# Mutating a nanobody against PHLDB1

An aspartate set among hydrophobic helix residues stands out at this site on human Pleckstrin homology-like domain family B member 1 (PHLDB1).

Target: SKVCRGYLVKMGGKIKSWKKRWFVFDRLKRTLSYYVDKHETKLKGVIYFQAIEEVYYDHLRSAAKKRFFRFTMVTESPNPALTFCVKTHDRLYYMVAPSAEAMRIWMDVIVTGAE

Starting nanobody: EVQLVESGGGLVQPGGSLRLSCAASGFTFDSYYMSWVRQAPGKGLEWIGRIYSGGSTSYNPSLKSLVTISRDNSKNTLYLQMNSLRAEDTATYYCARELYFKRTDSSGKTTYYMDVWGQGTTVTVSS

Predicted complex (target, then binder):
């Protein structure tokens, strides 16, 4: 797919709370952008494909989160079973999908884009 | 118990074709990326390719013209189709479940993380 759009819940960068963001994956632009809402008028951030180092599943995240949690104050995910992580060289993004199917789709497009 | 079982190996003549199967059990197969890996006698592991949960694929560039990976999520089965086989394709072929994705680094090094492996099935290409 060339473009994928939808809401994901993510951990905020400056204010560490879970925020609903409208994500736009664009294979041609090679970006994963996120906006305040679906109107795409207020950009909140951009993740460039070349900056993505790792993507991993919730069950692996749960083990890593226990170790990582001891070093970081983080509000628990509203749905750990639907949470996946995207690691860049300078930040770890935590994203919660609305369903297991949505999680697989988002991980698949992000992973194939980062290749 | 999580298991992967390969089958379909055997003796084949050069130029021939062969389709390998990998039966998966004990996990939600359609949620995982799957890989084929081979090991020729006396050699190290060689990654063949990956298939994503949505069915798209990524291949080792040196093998791309010879292989096709597919999956049937309704049967929990992974496939490797090999064509135009040569003596150098003689190897044990393994299916593996990917642990997570890690990108190729700036030096060109690719790291693969696979947590479950099958026992392997042996393909011998003999003239």

That aspartate is the target's Asp108, and the site also includes a strand running from Glu53 to Tyr57. Numbering is sequential along each chain and follows no antibody scheme. All structures here are predicted, and the outcomes are computed from them rather than measured. Each variant is compared with the reference, the best design so far.

## Y33W, L99I and T104N

Q: What comes of Y33W in CDR1 with L99I and T104N in CDR3?

A: Predicted binding stays equally poor. Neither this variant nor the starting nanobody can be placed reliably on the target, so the start remains the reference.

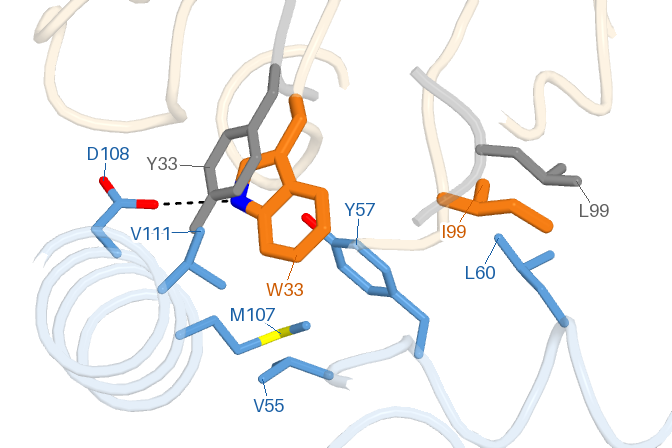
Y33W and L99I near target Tyr57, Leu60 and Val111, with old side chains gray, new ones orange and target residues blue. Here and below, any dashes link polar atoms that lie close in one sampled model; a bond that most other predictions lack is treated as absent in the text.

## S31D and E98G

Q: What if CDR1 gains an acid through S31D while CDR3 loses one through E98G?

A: The prediction is no better. There is still no dependable binding position to interpret, and both mutations are dropped.

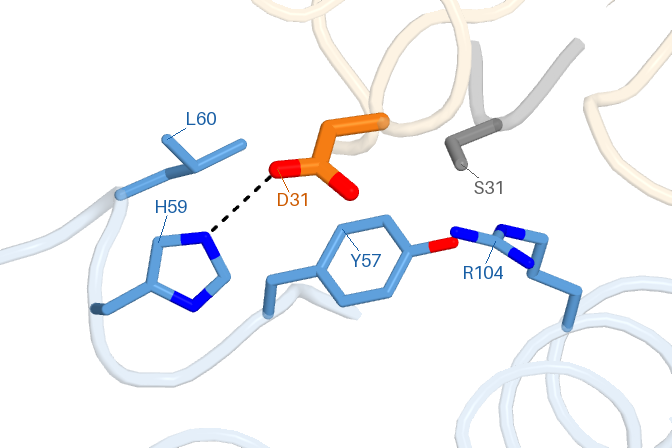
S31D with target Tyr57, His59, Leu60 and Arg104.

## S31D and S106P

Q: How does S31D fare alongside S106P in CDR3?

A: The pair is predicted to strengthen binding and becomes the reference. The nanobody now settles into place, with its Asp31 resting against target Tyr57, hydrogen-bonding to His59 and forming a salt bridge with Arg104. Binder Pro106 makes no lasting contact but may stiffen the loop. Neither mutation can be credited alone.

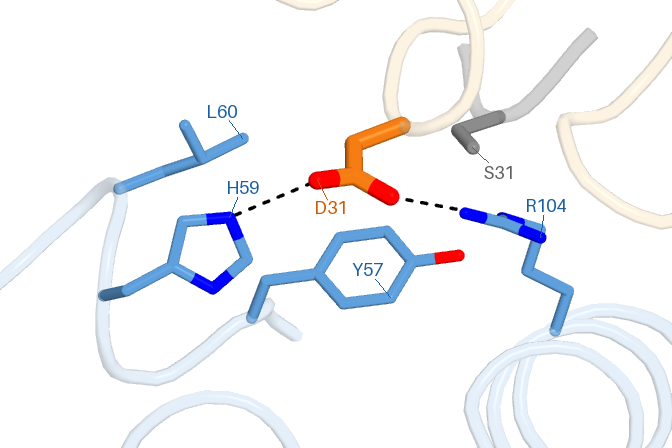
S31D beside target Tyr57, His59, Leu60 and Arg104.

## S58N and P106S

Q: What follows from S58N in CDR2 with the reversal P106S?

A: Predicted binding is probably weaker, so the reference stands. Neither original residue steadily touches the target, yet the variant's placement becomes uncertain. Direct contacts do not explain this.

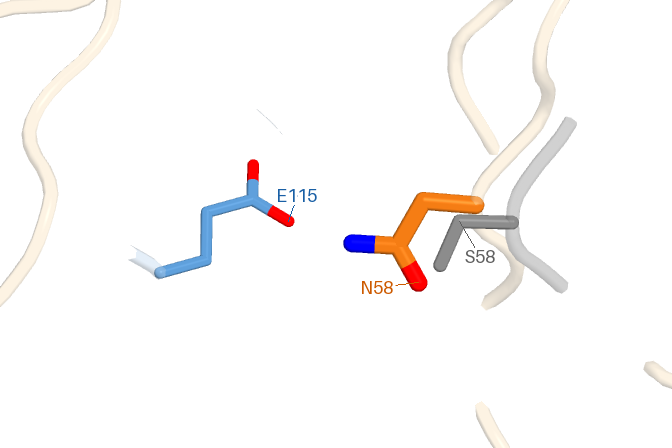
S58N with target Glu115.

## T110V

Q: What does T110V in CDR3 do by itself?

A: It is expected to help and is carried forward. Threonine and valine both lie against target Glu115, so no new contact accounts for the gain. Trading a hydroxyl for a methyl may make the side chain easier to bury.

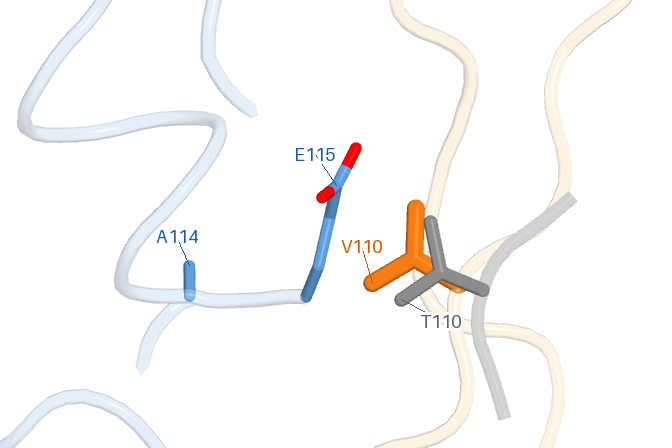
T110V with target Ala114 and Glu115.

## Y33W, S53T and L99I

Q: What happens when Y33W, S53T and L99I alter all three CDRs?

A: Predicted binding is about the same, and none is kept. Binder Trp33 retains tyrosine's contact with target Val111, reaches Met107 and hydrogen-bonds to Asp108. Binder position 53 shifts its hydrogen bonding from target Tyr57 to Asp108, while Ile99 meets target Ala63 and Ala64. Losses may offset these additions: binder Asp30 gives up its salt bridge to target Arg104, and Asp31 its hydrogen bond to target His59.

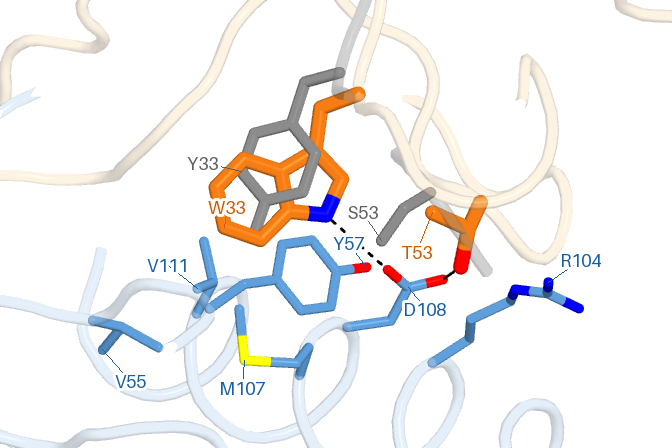
S53T and Y33W among target Tyr57, Arg104, Met107, Asp108 and Val111.

## F101H

Q: What is the effect of exchanging one ring for another with F101H in CDR3?

A: It brings a large predicted loss and is discarded. Binder Phe101 only grazes target Glu53 and Glu54 in the reference, yet with histidine the nanobody has no reliable placement. Such light contacts cannot explain the drop, though the position may need a larger, less polar ring.

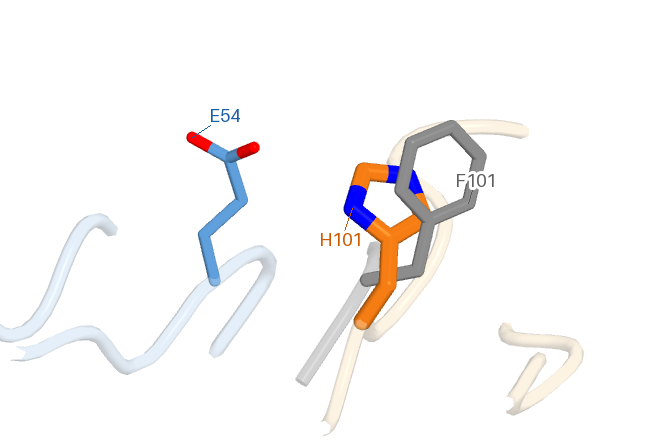
F101H with target Glu54.

## L99W, P106S and V110T

Q: How does L99W combine with the reversals P106S and V110T?

A: Predicted binding hardly moves, leaving the reference unchanged. Where binder Leu99 has no steady partner, tryptophan reaches target Tyr56, Leu60, Arg61 and Ala64. However, binder positions 110 and 112 pack less against target Glu115, and binder Tyr33 leaves target Val111. The changes may cancel out.

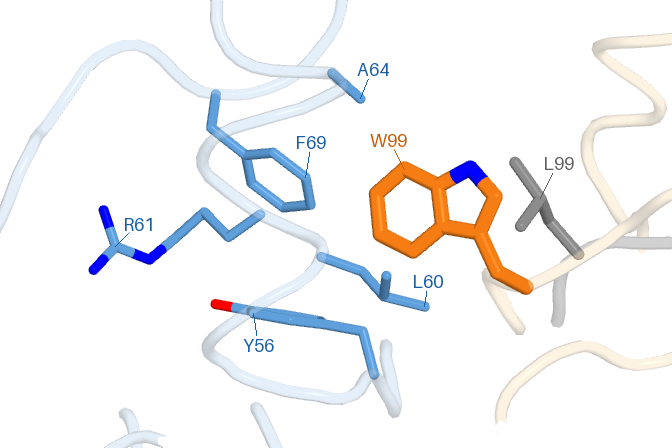
L99W with target Tyr56, Leu60, Arg61 and Ala64.

## D31L and Y100K

Q: What about D31L in CDR1 together with Y100K in CDR3?

A: Predicted binding is far weaker, and the pair is rejected. The complex loses its well-defined arrangement. Leucine cannot reproduce the polar bonds from binder Asp31 to target His59 and Arg104, whereas binder Tyr100 only brushes target Val55. That makes D31L the likelier cause, although it is not tested alone.

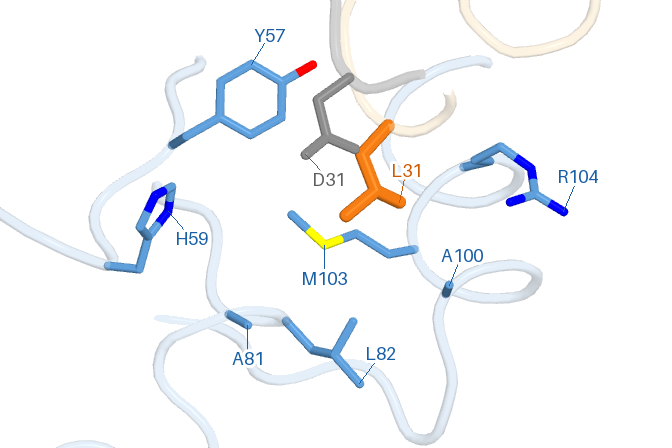
D31L with target Tyr57, His59 and Arg104.

## S56T, P106S and V110T

Q: Where does S56T in CDR2 lead when joined by P106S and V110T?

A: This is probably a predicted loss, so the reference holds. Serine and threonine at binder position 56 both hydrogen-bond to target Asp108, position 110 still touches target Glu115, and position 106 still lacks a steady partner. The contacts offer no explanation.

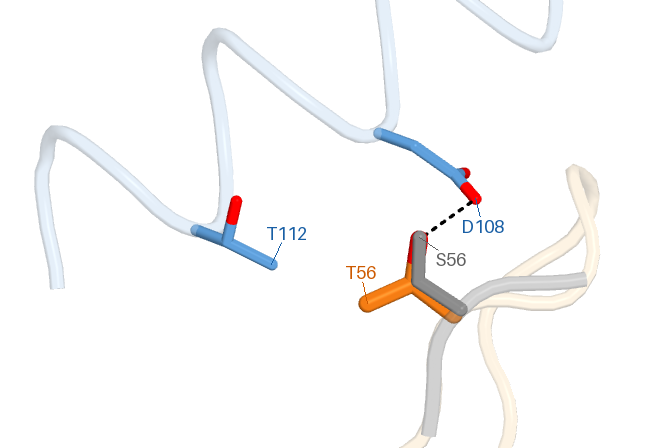
S56T with target Asp108 and Thr112.

## Y33W, G54Y and D105P

Q: What results from Y33W with G54Y in CDR2 and D105P in CDR3?

A: They are predicted to boost binding slightly, and all three enter the reference. Binder Tyr54 keeps glycine's backbone hydrogen bond to target Asp108 and adds packing against Arg104 and Ile105. The larger ring of binder Trp33 spans target Met107 and Val111 and hydrogen-bonds to Asp108, while binder Pro105 has no stable contact. Binder Ser53 trades target Tyr57 for Asp108, and binder Gly55 loses its bond to that aspartate. Each mutation's share is unknown.

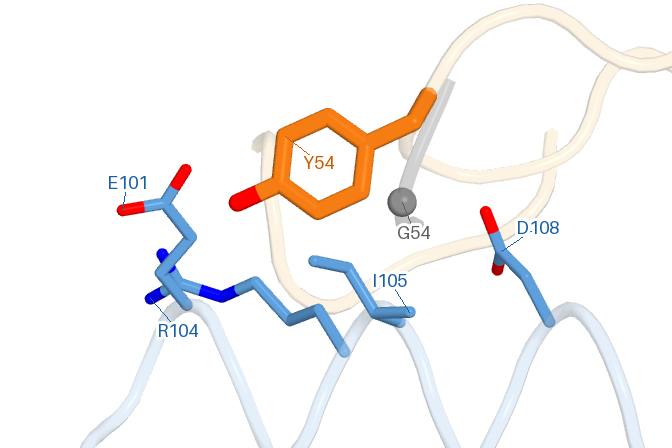
G54Y with target Glu101, Arg104, Ile105 and Asp108.

## Y54R

Q: How does a positive charge, Y54R, fare in CDR2?

A: It is expected to hurt, so tyrosine stays. Binder Arg54 keeps tyrosine's partners and even adds a salt bridge to target Glu101, so the contacts alone do not explain the loss. Partly burying a positive charge beside target Arg104 may cost more than the bridge returns.

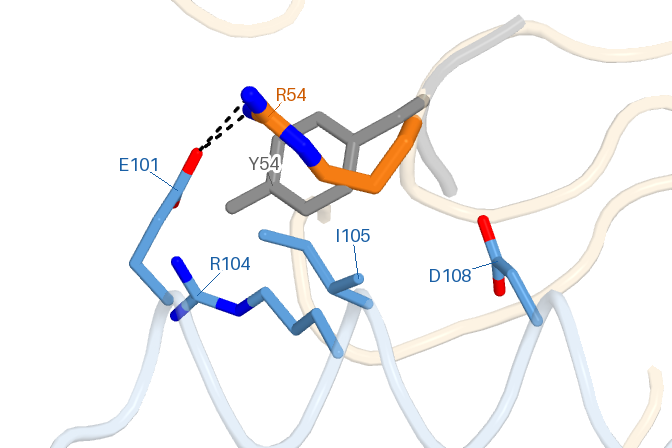
Y54R with target Glu101, Arg104, Ile105 and Asp108.

## Y54R and Y112W

Q: What if Y54R comes with Y112W in CDR3?

A: The combination is predicted to diminish binding and is set aside. Binder Arg54 makes the same contacts as before. Binder Trp112 lies against target Val111 and Glu115 but lacks tyrosine's hydrogen bond to the latter, and binder Phe101 loses its packing against target Glu53 and Glu54. Since Y54R alone is a predicted loss, the effect of Y112W is unclear.

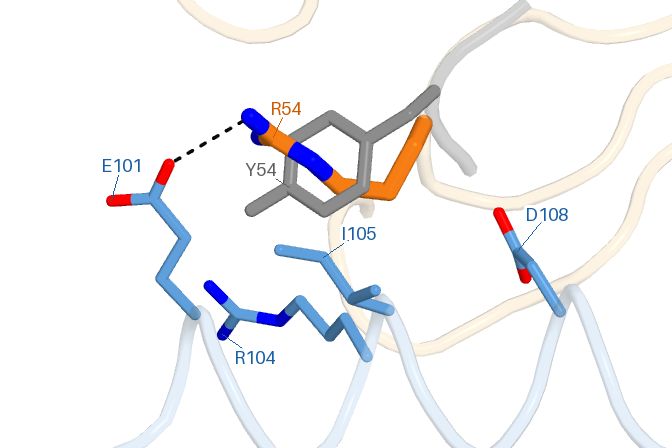
Y54R beside target Glu101, Arg104, Ile105 and Asp108.

## E98D, L99I and Y100K

Q: What do the neighbouring CDR3 mutations E98D, L99I and Y100K change?

A: Predicted binding stays roughly level, and the reference is retained. Binder Asp98 skims target Tyr57, and Ile99 moves from target Leu60 to pair backbones with Tyr57. Binder Lys100 keeps tyrosine's contact with target Tyr56 and gains a salt bridge to Glu54, but sits near the like charge of Arg61. That repulsion, and the lost bridge from binder Asp30 to target Arg104, may balance the gains.

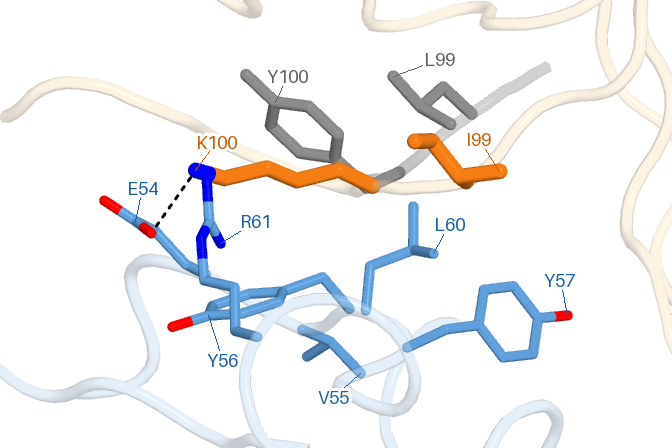
Y100K and L99I with target Glu54, Tyr56, Tyr57, Leu60 and Arg61.

## The final design

The best design carries S31D, Y33W, G54Y, D105P, S106P and T110V. Its predicted binding is far stronger than the start's, although the modelled interface is still weak.

Final nanobody: EVQLVESGGGLVQPGGSLRLSCAASGFTFDDYWMSWVRQAPGKGLEWIGRIYSYGSTSYNPSLKSLVTISRDNSKNTLYLQMNSLRAEDTATYYCARELYFKRTPPSGKVTYYMDVWGQGTTVTVSS

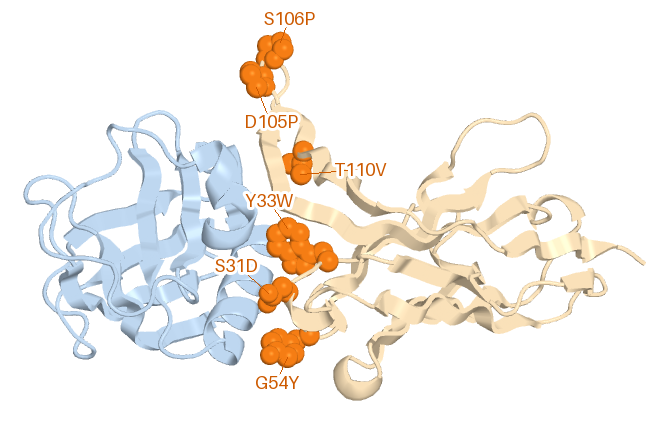
The final complex, with the target pale blue, the binder pale orange and side chains that differ from the start as orange spheres.

## What this target wants from a binder

Along the target's helix, the predictions favor acids at binder positions 30 and 31 to pair with Arg104. They also favor aromatic rings at binder positions 33, 52 and 54 to cover target Ile105, Met107 and Val111. Target Asp108 takes hydrogen bonds from binder Trp33 and the CDR2 backbone, while target Glu115 pairs with binder Arg50, Tyr52 and Tyr112. Beside that glutamate, valine is favored over threonine at binder position 110.

CDR3 carries the contact with the strand. In the final model, binder Phe101 packs between strand and helix and pairs backbones with target Val55, as binder Arg103 does with target Glu53. Binder position 99 appears to tolerate several hydrophobic side chains.

The predictions argue against histidine at binder position 101, arginine at 54 and, less directly, leucine at 31. An added salt bridge or broader packing does not by itself bring a predicted gain, so each new contact should be weighed against nearby charges and the contacts it displaces.